# Minibinder variants against a bacterial DUF6596 domain-containing protein

Target, a bacterial DUF6596 domain-containing protein: MSLQIKVLEETTIRLRLDAVLTTLYLLFNEGYYSQSNNHVIRKDLCLEALRLTLLLTENPLTSTAEANALLALMCFQSSRLDARANDAGEAILYEEQDQNLWSKELIDKGNIYLVNACSESEISKYHLEAGIAYWHTTPTAENKWEHILQLYNQLLLIEYSPMAALNRTFALAKVYGHERAVEEAEKLNLREINSYHALLGYLYAAIDVDKAIAHYREAIMLTNSGSEKKMLTKAIQQLRARKTTAG

Starting binder: GYSFFDNYTEDEFVELFKARFEITNAFQTEEEFKKSAQFFLDSVGEIPGYKELKKRLEKVVEDVLKKRNQ

Co-folded model of the target and the binder:
């Protein structure tokens, strides 16, 4: 243990730990989702956040249920980092990822930290997000999407966020179908967010091709990512080809 | 186009990261803390609109290092 930790009082550490976990969560998500960096994944940000969170769980004064839950979340999400982008740095959708690139070691560690996190009765947003991330590591599990949807419902009751609400509608599509998901997604009214329109384009693709194309065009207008523009343009071309040959 | 950091005012962000630097400094050697802090400061400086925030956080890191020498 560092001599520096011995001068900190337990009460001071507890009062400030929530803020510390918040910053590590933000750092990790900036690397993982890369929203401010044109969706270029920053593995170095994710690994530094993970390293610092691990340090917290290695000290009894900071190894709380919440710290272990956040570390589990980071382990599960990091397990798929090598599968999330190709060698050109282009993002790969979850459903298209090569599961042979998923780190079994990080999944196993994530499971250990999640068990540690559940040793107490209190459930935080980190517990719920770690649970969602866990279910994403089990692609063949029966009722996976029903479990994910239930966890999102609980998460939104604790702390609403527009991105969590948007991600929930993807789970809705898996459980109840695209028409039900579109009904809920349109209520979110996130018109200034490119991922909102990209998701609606995906949801509408089998329902209303013209609406799907309109949403993909909006996503193109909103994104700064050249690689995302190429992907969305290709999606539009495929939808137009489908409409012409069906027609 | 938004950063996950955009959910916070600049003052809130500084207070959050002050807690992070002060607590994680206690778990690291001076060398490790300097490397970790500089890595973060450089990463924030790459985010558009965050140069003034970087300056405030540099001051926080400097203050933490001064306390180590007391």
């Amino acid at each position: 243990m560092s001599l520096q930790i011995k001068v900190l009082e337990e009460t001071t550490i507890r009062l400030r730990l929530d803020a510390v976990l918040t910053t590590l969560y933000l750092l990790f998500n900036e690397g993982y989702y890369s929203q401010s960096n044109n969706h270029v994944i920053r593995k170095d940000l994710c690994l530094e956040a993970l390293r610092l969170t691990l340090l917290l769980t290695e000290n009894p004064l900071t190894s709380t249920a919440e710290a272990n839950a956040l570390l589990a979340l980071m382990c599960f999400q990091s397990s798929r980092l090598d599968a999330r982008a190709n060698d050109a740095g282009e993002a790969i959708l979850y459903e298209e990822q090569d599961q042979n690139l998923w780190s079994k070691e990080l999944i196993d560690k994530g499971n250990i930290y999640l068990v540690n996190a559940c040793s107490e009765s209190e459930i935080s947003k980190y517990h719920l997000e770690a649970g969602i991330a866990y279910w994403h590591t089990t692609p063949t599990a029966e009722n996976k999407w029903e479990h994910i949807l239930q966890l999102y419902n609980q998460l939104l009751l604790i702390e609403y966020s527009p991105m969590a609400a948007l991600n929930r509608t993807f789970a809705l599509a898996k459980v109840y179908g695209h028409e039900r998901a579109v009904e809920e997604a349109e209520k979110l009214n996130l018109r200034e967010i490119n991922s909102y329109h990209a998701l609606l384009g995906y949801l509408y693709a089998a329902i209303d091709v013209d609406k799907a194309i309109a949403h993909y065009r909006e996503a193109i207008m909103l994104t700064n990512s050249g690689s995302e523009k190429k992907m969305l343009t290709k999606a539009i071309q495929q939808l137009r080809a489908r409409k012409t040959t069906a027609g | 186009g938004y950063s996950f950091f955009d959910n916070y005012t600049e003052d809130e962000f500084v207070e959050l990261f002050k807690a992070r630097f002060e607590i994680t400094n206690a778990f690291q050697t001076e060398e490790e803390f300097k490397k970790s802090a500089q890595f973060f400061l450089d990463s924030v400086g790459e985010i558009p609109g965050y140069k003034e925030l970087k300056k405030r956080l540099e001051k926080v890191v400097e203050d933490v290092l001064k306390k180590r020498n007391q």

All structures and binding outcomes described here were predicted by computation, not measured.

## 1. Phe4→Leu

The first design carried Phe4→Leu in the binder's N-terminal loop and was predicted to stabilize the complex. Phe4 had rested against target Asn29, Tyr33 and Gln35, whereas leucine met target Leu26 and Glu30. The smaller aliphatic side chain may have fitted more easily beside the nonpolar Leu26. The mutation was kept.

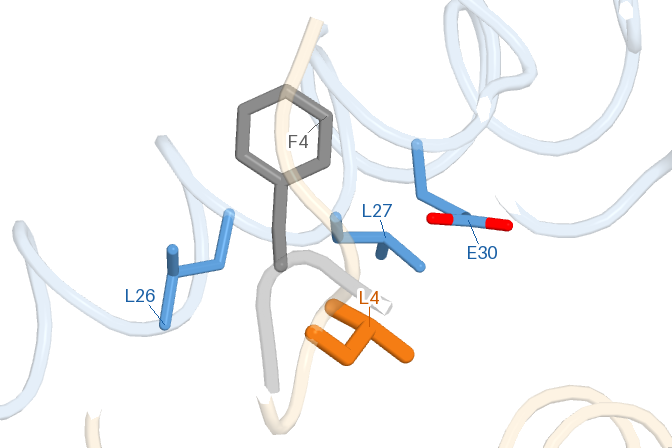
Phe4→Leu near target Leu26, Leu27 and Glu30, with the old binder laid onto the new pose, the old side chain gray, the new one orange and target residues blue. Throughout, dashed lines are the polar contacts of just the one model drawn; some don't hold up in repeat predictions, and the text doesn't count them.

## 2. Ile23→Tyr

Ile23→Tyr, in binder helix 1, gave a large predicted loss against the best design so far. Isoleucine had made a hydrophobic contact with target Val20, but the tyrosine variant could not be placed reliably on the target. A long ring with a polar tip was possibly too bulky for the space between the helices. Ile23 stayed.

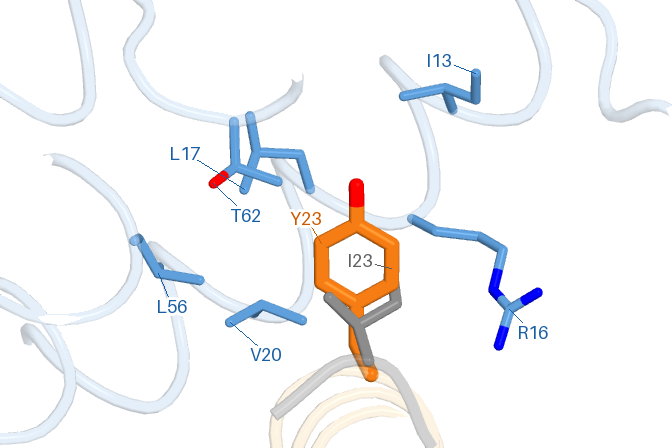
Ile23→Tyr among target residues including Ile13, Arg16 and Val20.

## 3. Thr24→Ile

At the next position, Thr24→Ile was predicted to destabilize the complex severely. Threonine had only grazed target Val20 and Leu52, and no dependable binding arrangement emerged with isoleucine. Those light contacts did not explain so large an effect, although added bulk or the missing hydroxyl could have mattered. The mutation was dropped.

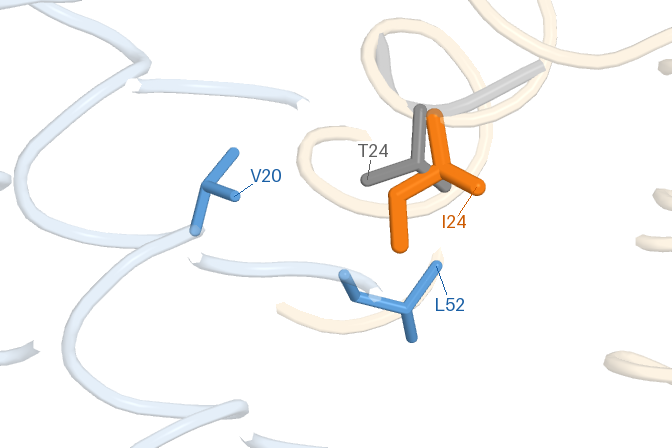
Thr24→Ile beside target Val20 and Leu52, with the variant laid onto the earlier design's pose.

## 4. Glu22→Phe

The helix 1 mutation Glu22→Phe brought a large predicted loss. Glutamate had lain against target Arg16 and formed a salt bridge with it; with phenylalanine, the binder's position became uncertain. Removing a well-placed negative charge was a likely cause, and Glu22 was retained.

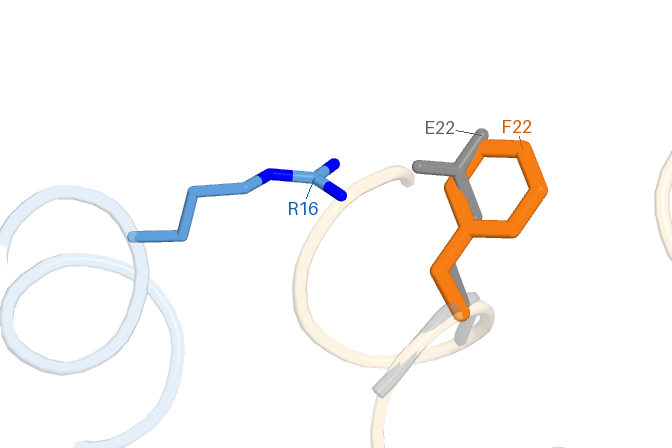
Glu22→Phe and target Arg16, with the variant overlaid on the earlier design's pose.

## 5. Tyr8→Phe

Tyr8→Phe, in the binder's N-terminal loop, was predicted to destabilize the complex greatly. Tyrosine had contacted target Leu26, while the variant had no well-defined placement. Phenylalanine keeps the ring and lacks only the hydroxyl, suggesting a role for that group which the leucine contact did not reveal. Tyr8 remained.

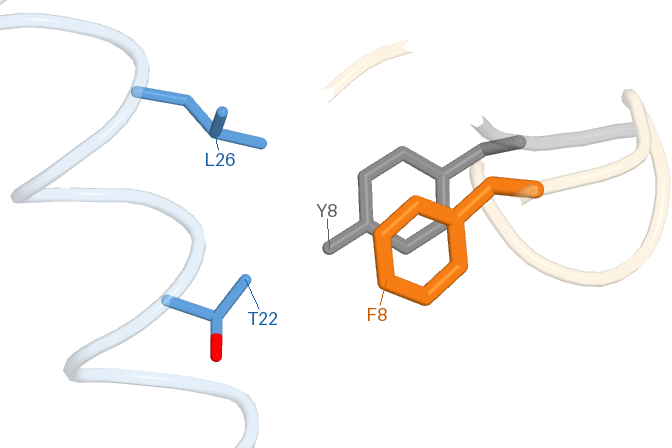
Tyr8→Phe near target Thr22 and Leu26, with the variant superimposed on the earlier design's pose.

## 6. Glu22→Asp

The design with Glu22→Asp in helix 1 showed a large predicted loss. No trustworthy bound structure was obtained, so the fate of the salt bridge to target Arg16 was unknown. Aspartate keeps the charge but is one methylene shorter. Together with the phenylalanine result, this suggested that the position needed both charge and reach, and glutamate stayed.

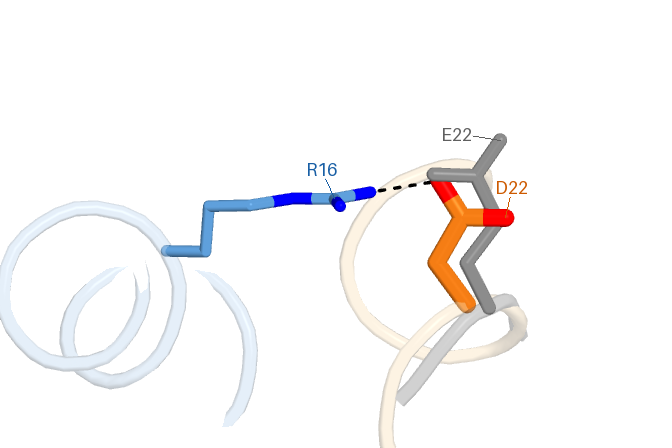
Glu22→Asp next to target Arg16.

## 7. Ala19→Pro

Within helix 1, Ala19→Pro was predicted to destabilize the complex sharply. Alanine had sat against target Arg16, and the proline variant found no convincing position. Proline lacks the backbone amide hydrogen that a helix uses for hydrogen bonding, so it may have distorted the segment carrying binder Glu22 and Ile23. It was not adopted.

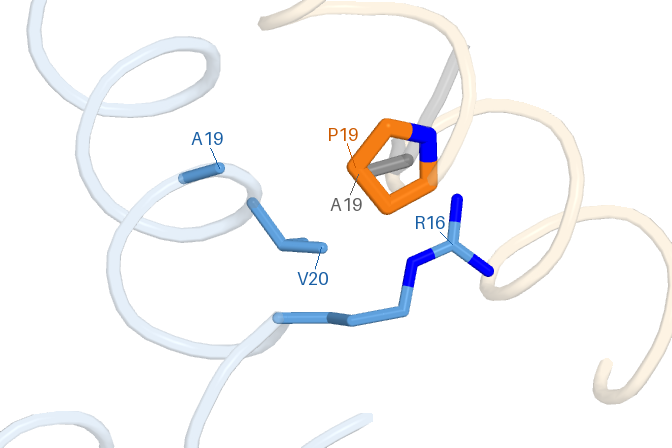
Ala19→Pro near target Arg16, Ala19 and Val20, with the variant laid onto the earlier design's pose.

## 8. Leu16→Ser

Leu16→Ser, also in helix 1, produced a large predicted loss. Leucine had covered target Ala19 and Thr22, whereas serine left the binding geometry unresolved. This particular design may have depended on that packing, or on leucine's greater tendency to form a helix, though one substitution could not establish a general need for leucine. Leu16 was kept.

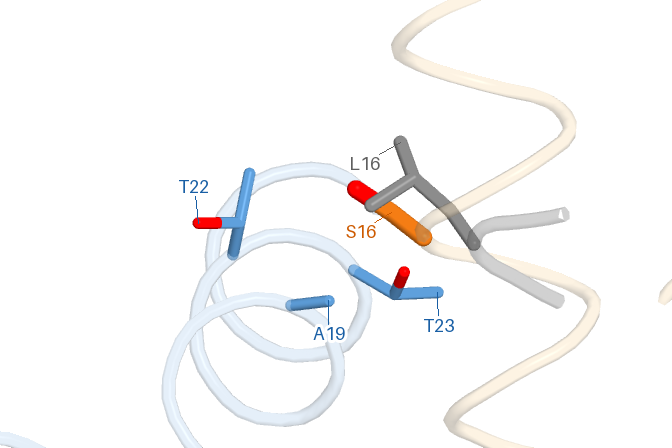
Leu16→Ser facing target Ala19, Thr22 and Thr23.

## 9. Phe13→Leu

Phe13→Leu, early in helix 1, gave a large predicted gain. Phenylalanine had made no consistent target contact, and leucine only brushed target Leu26. Elsewhere, binder Leu4 reached target Asn29, and contacts seen in the starting design returned: binder Ser3 hydrogen-bonded to target Glu30, and binder Phe5 met target Leu26.

The benefit therefore seemed mostly indirect, perhaps because a smaller side chain let the N-terminal loop settle against the target. Leu13 joined Leu4 in the best design so far.

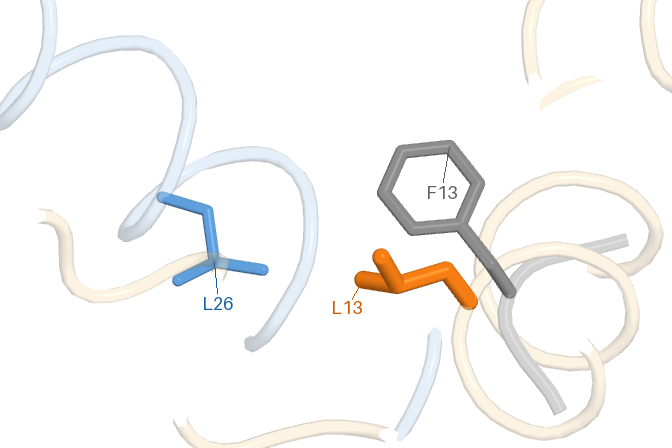
Phe13→Leu beside target Leu26.

## 10. Phe27→Leu

At the end of helix 1, Phe27→Leu left predicted stability about the same. The ring had contacted target Leu56, Asn59 and Thr62, while leucine touched target Leu55, Leu56 and Asn59. Binder Ser36 also gained a hydrogen bond to target Arg51. One hydrophobic side chain apparently stood in for the other, and the mutation was not carried forward.

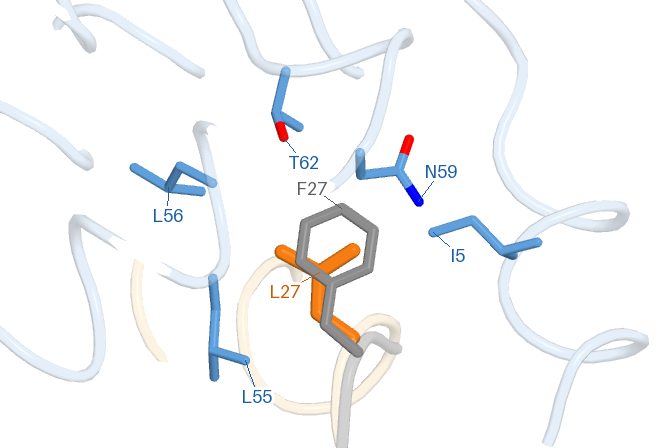
Phe27→Leu with target Ile5, Leu55, Leu56, Asn59 and Thr62.

## 11. Arg20→Leu

Arg20→Leu, in the middle of helix 1, was predicted to stabilize the complex. Arginine had lain across target Val20 and Thr23; leucine contacted target Thr23 and Leu24. This largely nonpolar stretch of target helix probably suited a compact hydrophobic residue better than a charged one.

Binder Tyr2 and Phe17 picked up contacts with target Ile193 and Leu27, respectively, and the backbone of binder Leu16 hydrogen-bonded to target Thr23. In exchange, binder Ser3 lost its hydrogen bond to target Glu30, and binder Gln28 lost contact with target Leu55. Leu20 was added to the best design so far.

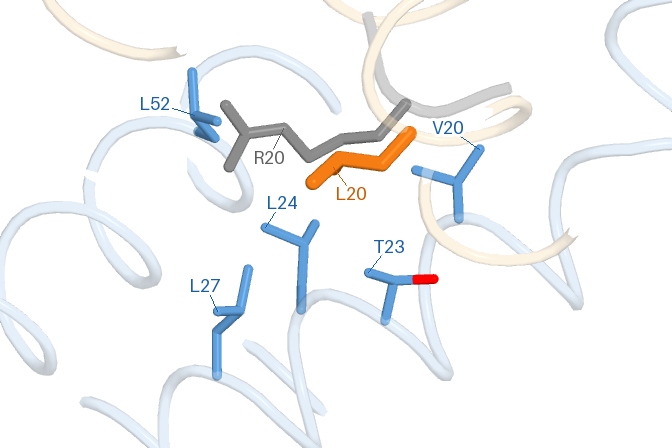
Arg20→Leu among target Val20, Thr23, Leu24, Leu27 and Leu52.

## 12. Phe27→Ile

Phe27→Ile brought neither a clear predicted gain nor a loss. Isoleucine kept the contact with target Leu56 and exchanged target Asn59 and Thr62 for Leu55, which binder Gln28 also reached again. Binder Ala19 parted from target Ala19, and binder Ile23 from target Arg16. As with leucine, this helix end appeared to accept a different hydrophobic shape. Phe27 stayed.

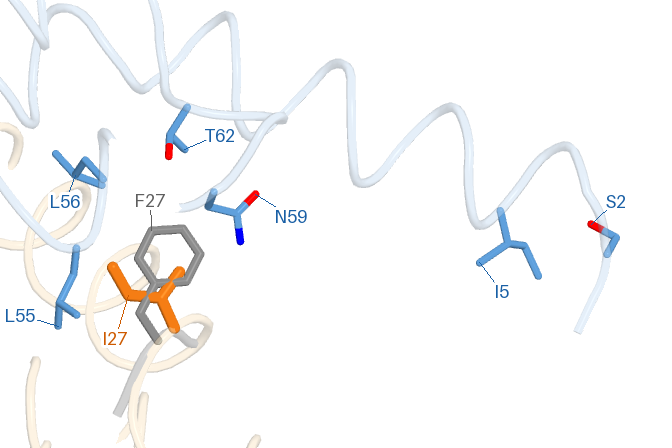
Phe27→Ile near target residues including Leu55, Leu56, Asn59 and Thr62.

## 13. Leu16→Asp

With Leu16→Asp in helix 1, predicted stability was essentially unchanged. Aspartate retained the contact with target Ala19 and the backbone hydrogen bond to target Thr23, but lost target Thr22, which binder Tyr8 now touched. Binder Ser3 and Gln28 regained target Glu30 and Leu55, respectively, while binder Ala19 and Pro48 lost target Ala19 and Gln35.

The result contrasted with Leu16→Ser. Leu13 and Leu20, added in between, may have made the interface more tolerant, but serine and aspartate were never compared in the same background. The mutation was not kept.

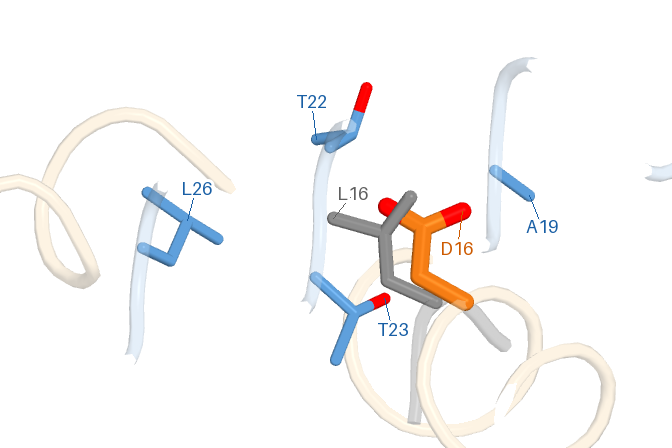
Leu16→Asp alongside target Ala19, Thr22, Thr23 and Leu26.

## 14. Pro48→Ser

Pro48→Ser, in the loop after binder helix 2, was predicted to be roughly neutral. Proline had leaned on target Gln35, whereas serine made only glancing contact with target Ser36. Binder Ser3 recovered its hydrogen bond to target Glu30, and binder Gln28 its contact with target Leu55. The proline contact was presumably minor or offset by these changes. Pro48 remained.

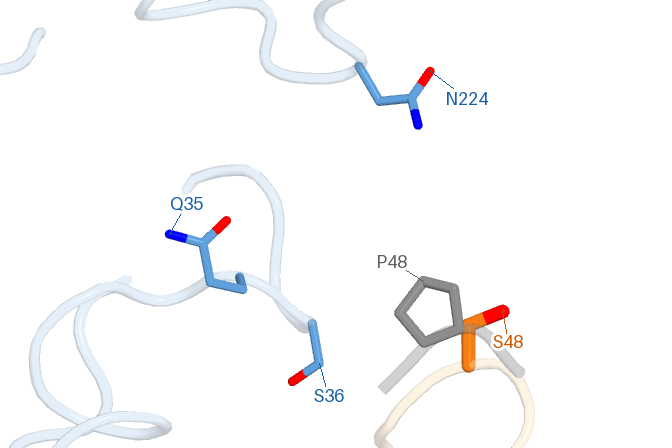
Pro48→Ser near target Gln35, Ser36 and Asn224.

## 15. Phe40→Ile

In helix 2, Phe40→Ile made little difference to predicted stability. Phenylalanine had spanned target Leu27, Leu45, Glu48 and Leu52, of which isoleucine reached only Leu27. Binder Gln28 regained target Leu55, while binder Ala19 and Ile23 lost target Ala19 and Arg16, respectively. The contacts did not explain why the reduced packing cost so little. Phe40 was retained.

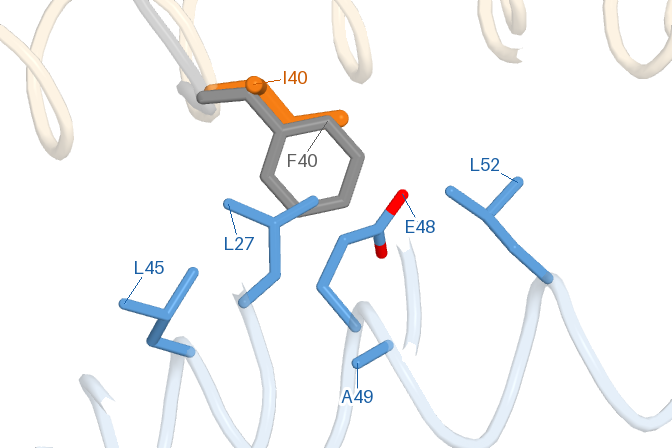
Phe40→Ile among target Leu27, Leu45, Glu48, Ala49 and Leu52.

## The resulting design and the target's preferences

Design 11, carrying Phe4→Leu/Phe13→Leu/Arg20→Leu, was the best overall. It showed a large predicted gain over the starting binder, and its interface was modelled with confidence.

Final binder: GYSLFDNYTEDELVELFKALFEITNAFQTEEEFKKSAQFFLDSVGEIPGYKELKKRLEKVVEDVLKKRNQ

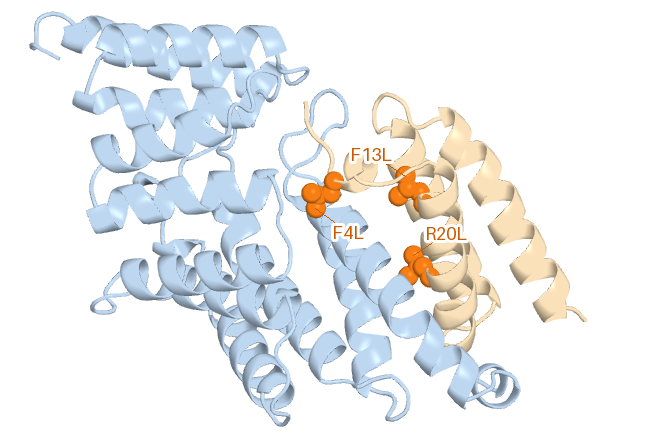
The whole final complex, with the target pale blue, the binder pale orange and the side chains from Phe4→Leu/Phe13→Leu/Arg20→Leu as orange spheres.

The predictions favored a hydrophobic binder face along the target helix containing Val20, Leu24, Leu26 and Leu27. Binder Leu4, Phe5 and Tyr8 gathered around target Leu26, while binder Leu16, Phe17, Leu20 and Ile23 followed the same helix. Binder Phe27, Phe39 and Phe40 covered the target's Asp44 to Thr62 region. Polar contacts completed the interface: binder Glu22 and Glu46 formed salt bridges with target Arg16 and Arg42, and binder Gln28, Ser36 and Ser43 hydrogen-bonded to target Arg51, Glu48 and Arg42, respectively. Of these polar binder residues, only Glu22 was varied.

On the binder, the predictions preferred leucine to phenylalanine at positions 4 and 13, and to arginine at 20. They also favored keeping tyrosine at 8, alanine at 19, the charge and length of glutamate at 22, isoleucine at 23 and threonine at 24. Aliphatic replacements at 27 and 40, serine at 48 and aspartate at 16 were tolerated without benefit. The changes to avoid, all modelled before Leu13 and Leu20 were present, were bulkier residues at 23 or 24, phenylalanine or aspartate at 22, proline at 19, serine at 16 and removal of the Tyr8 hydroxyl.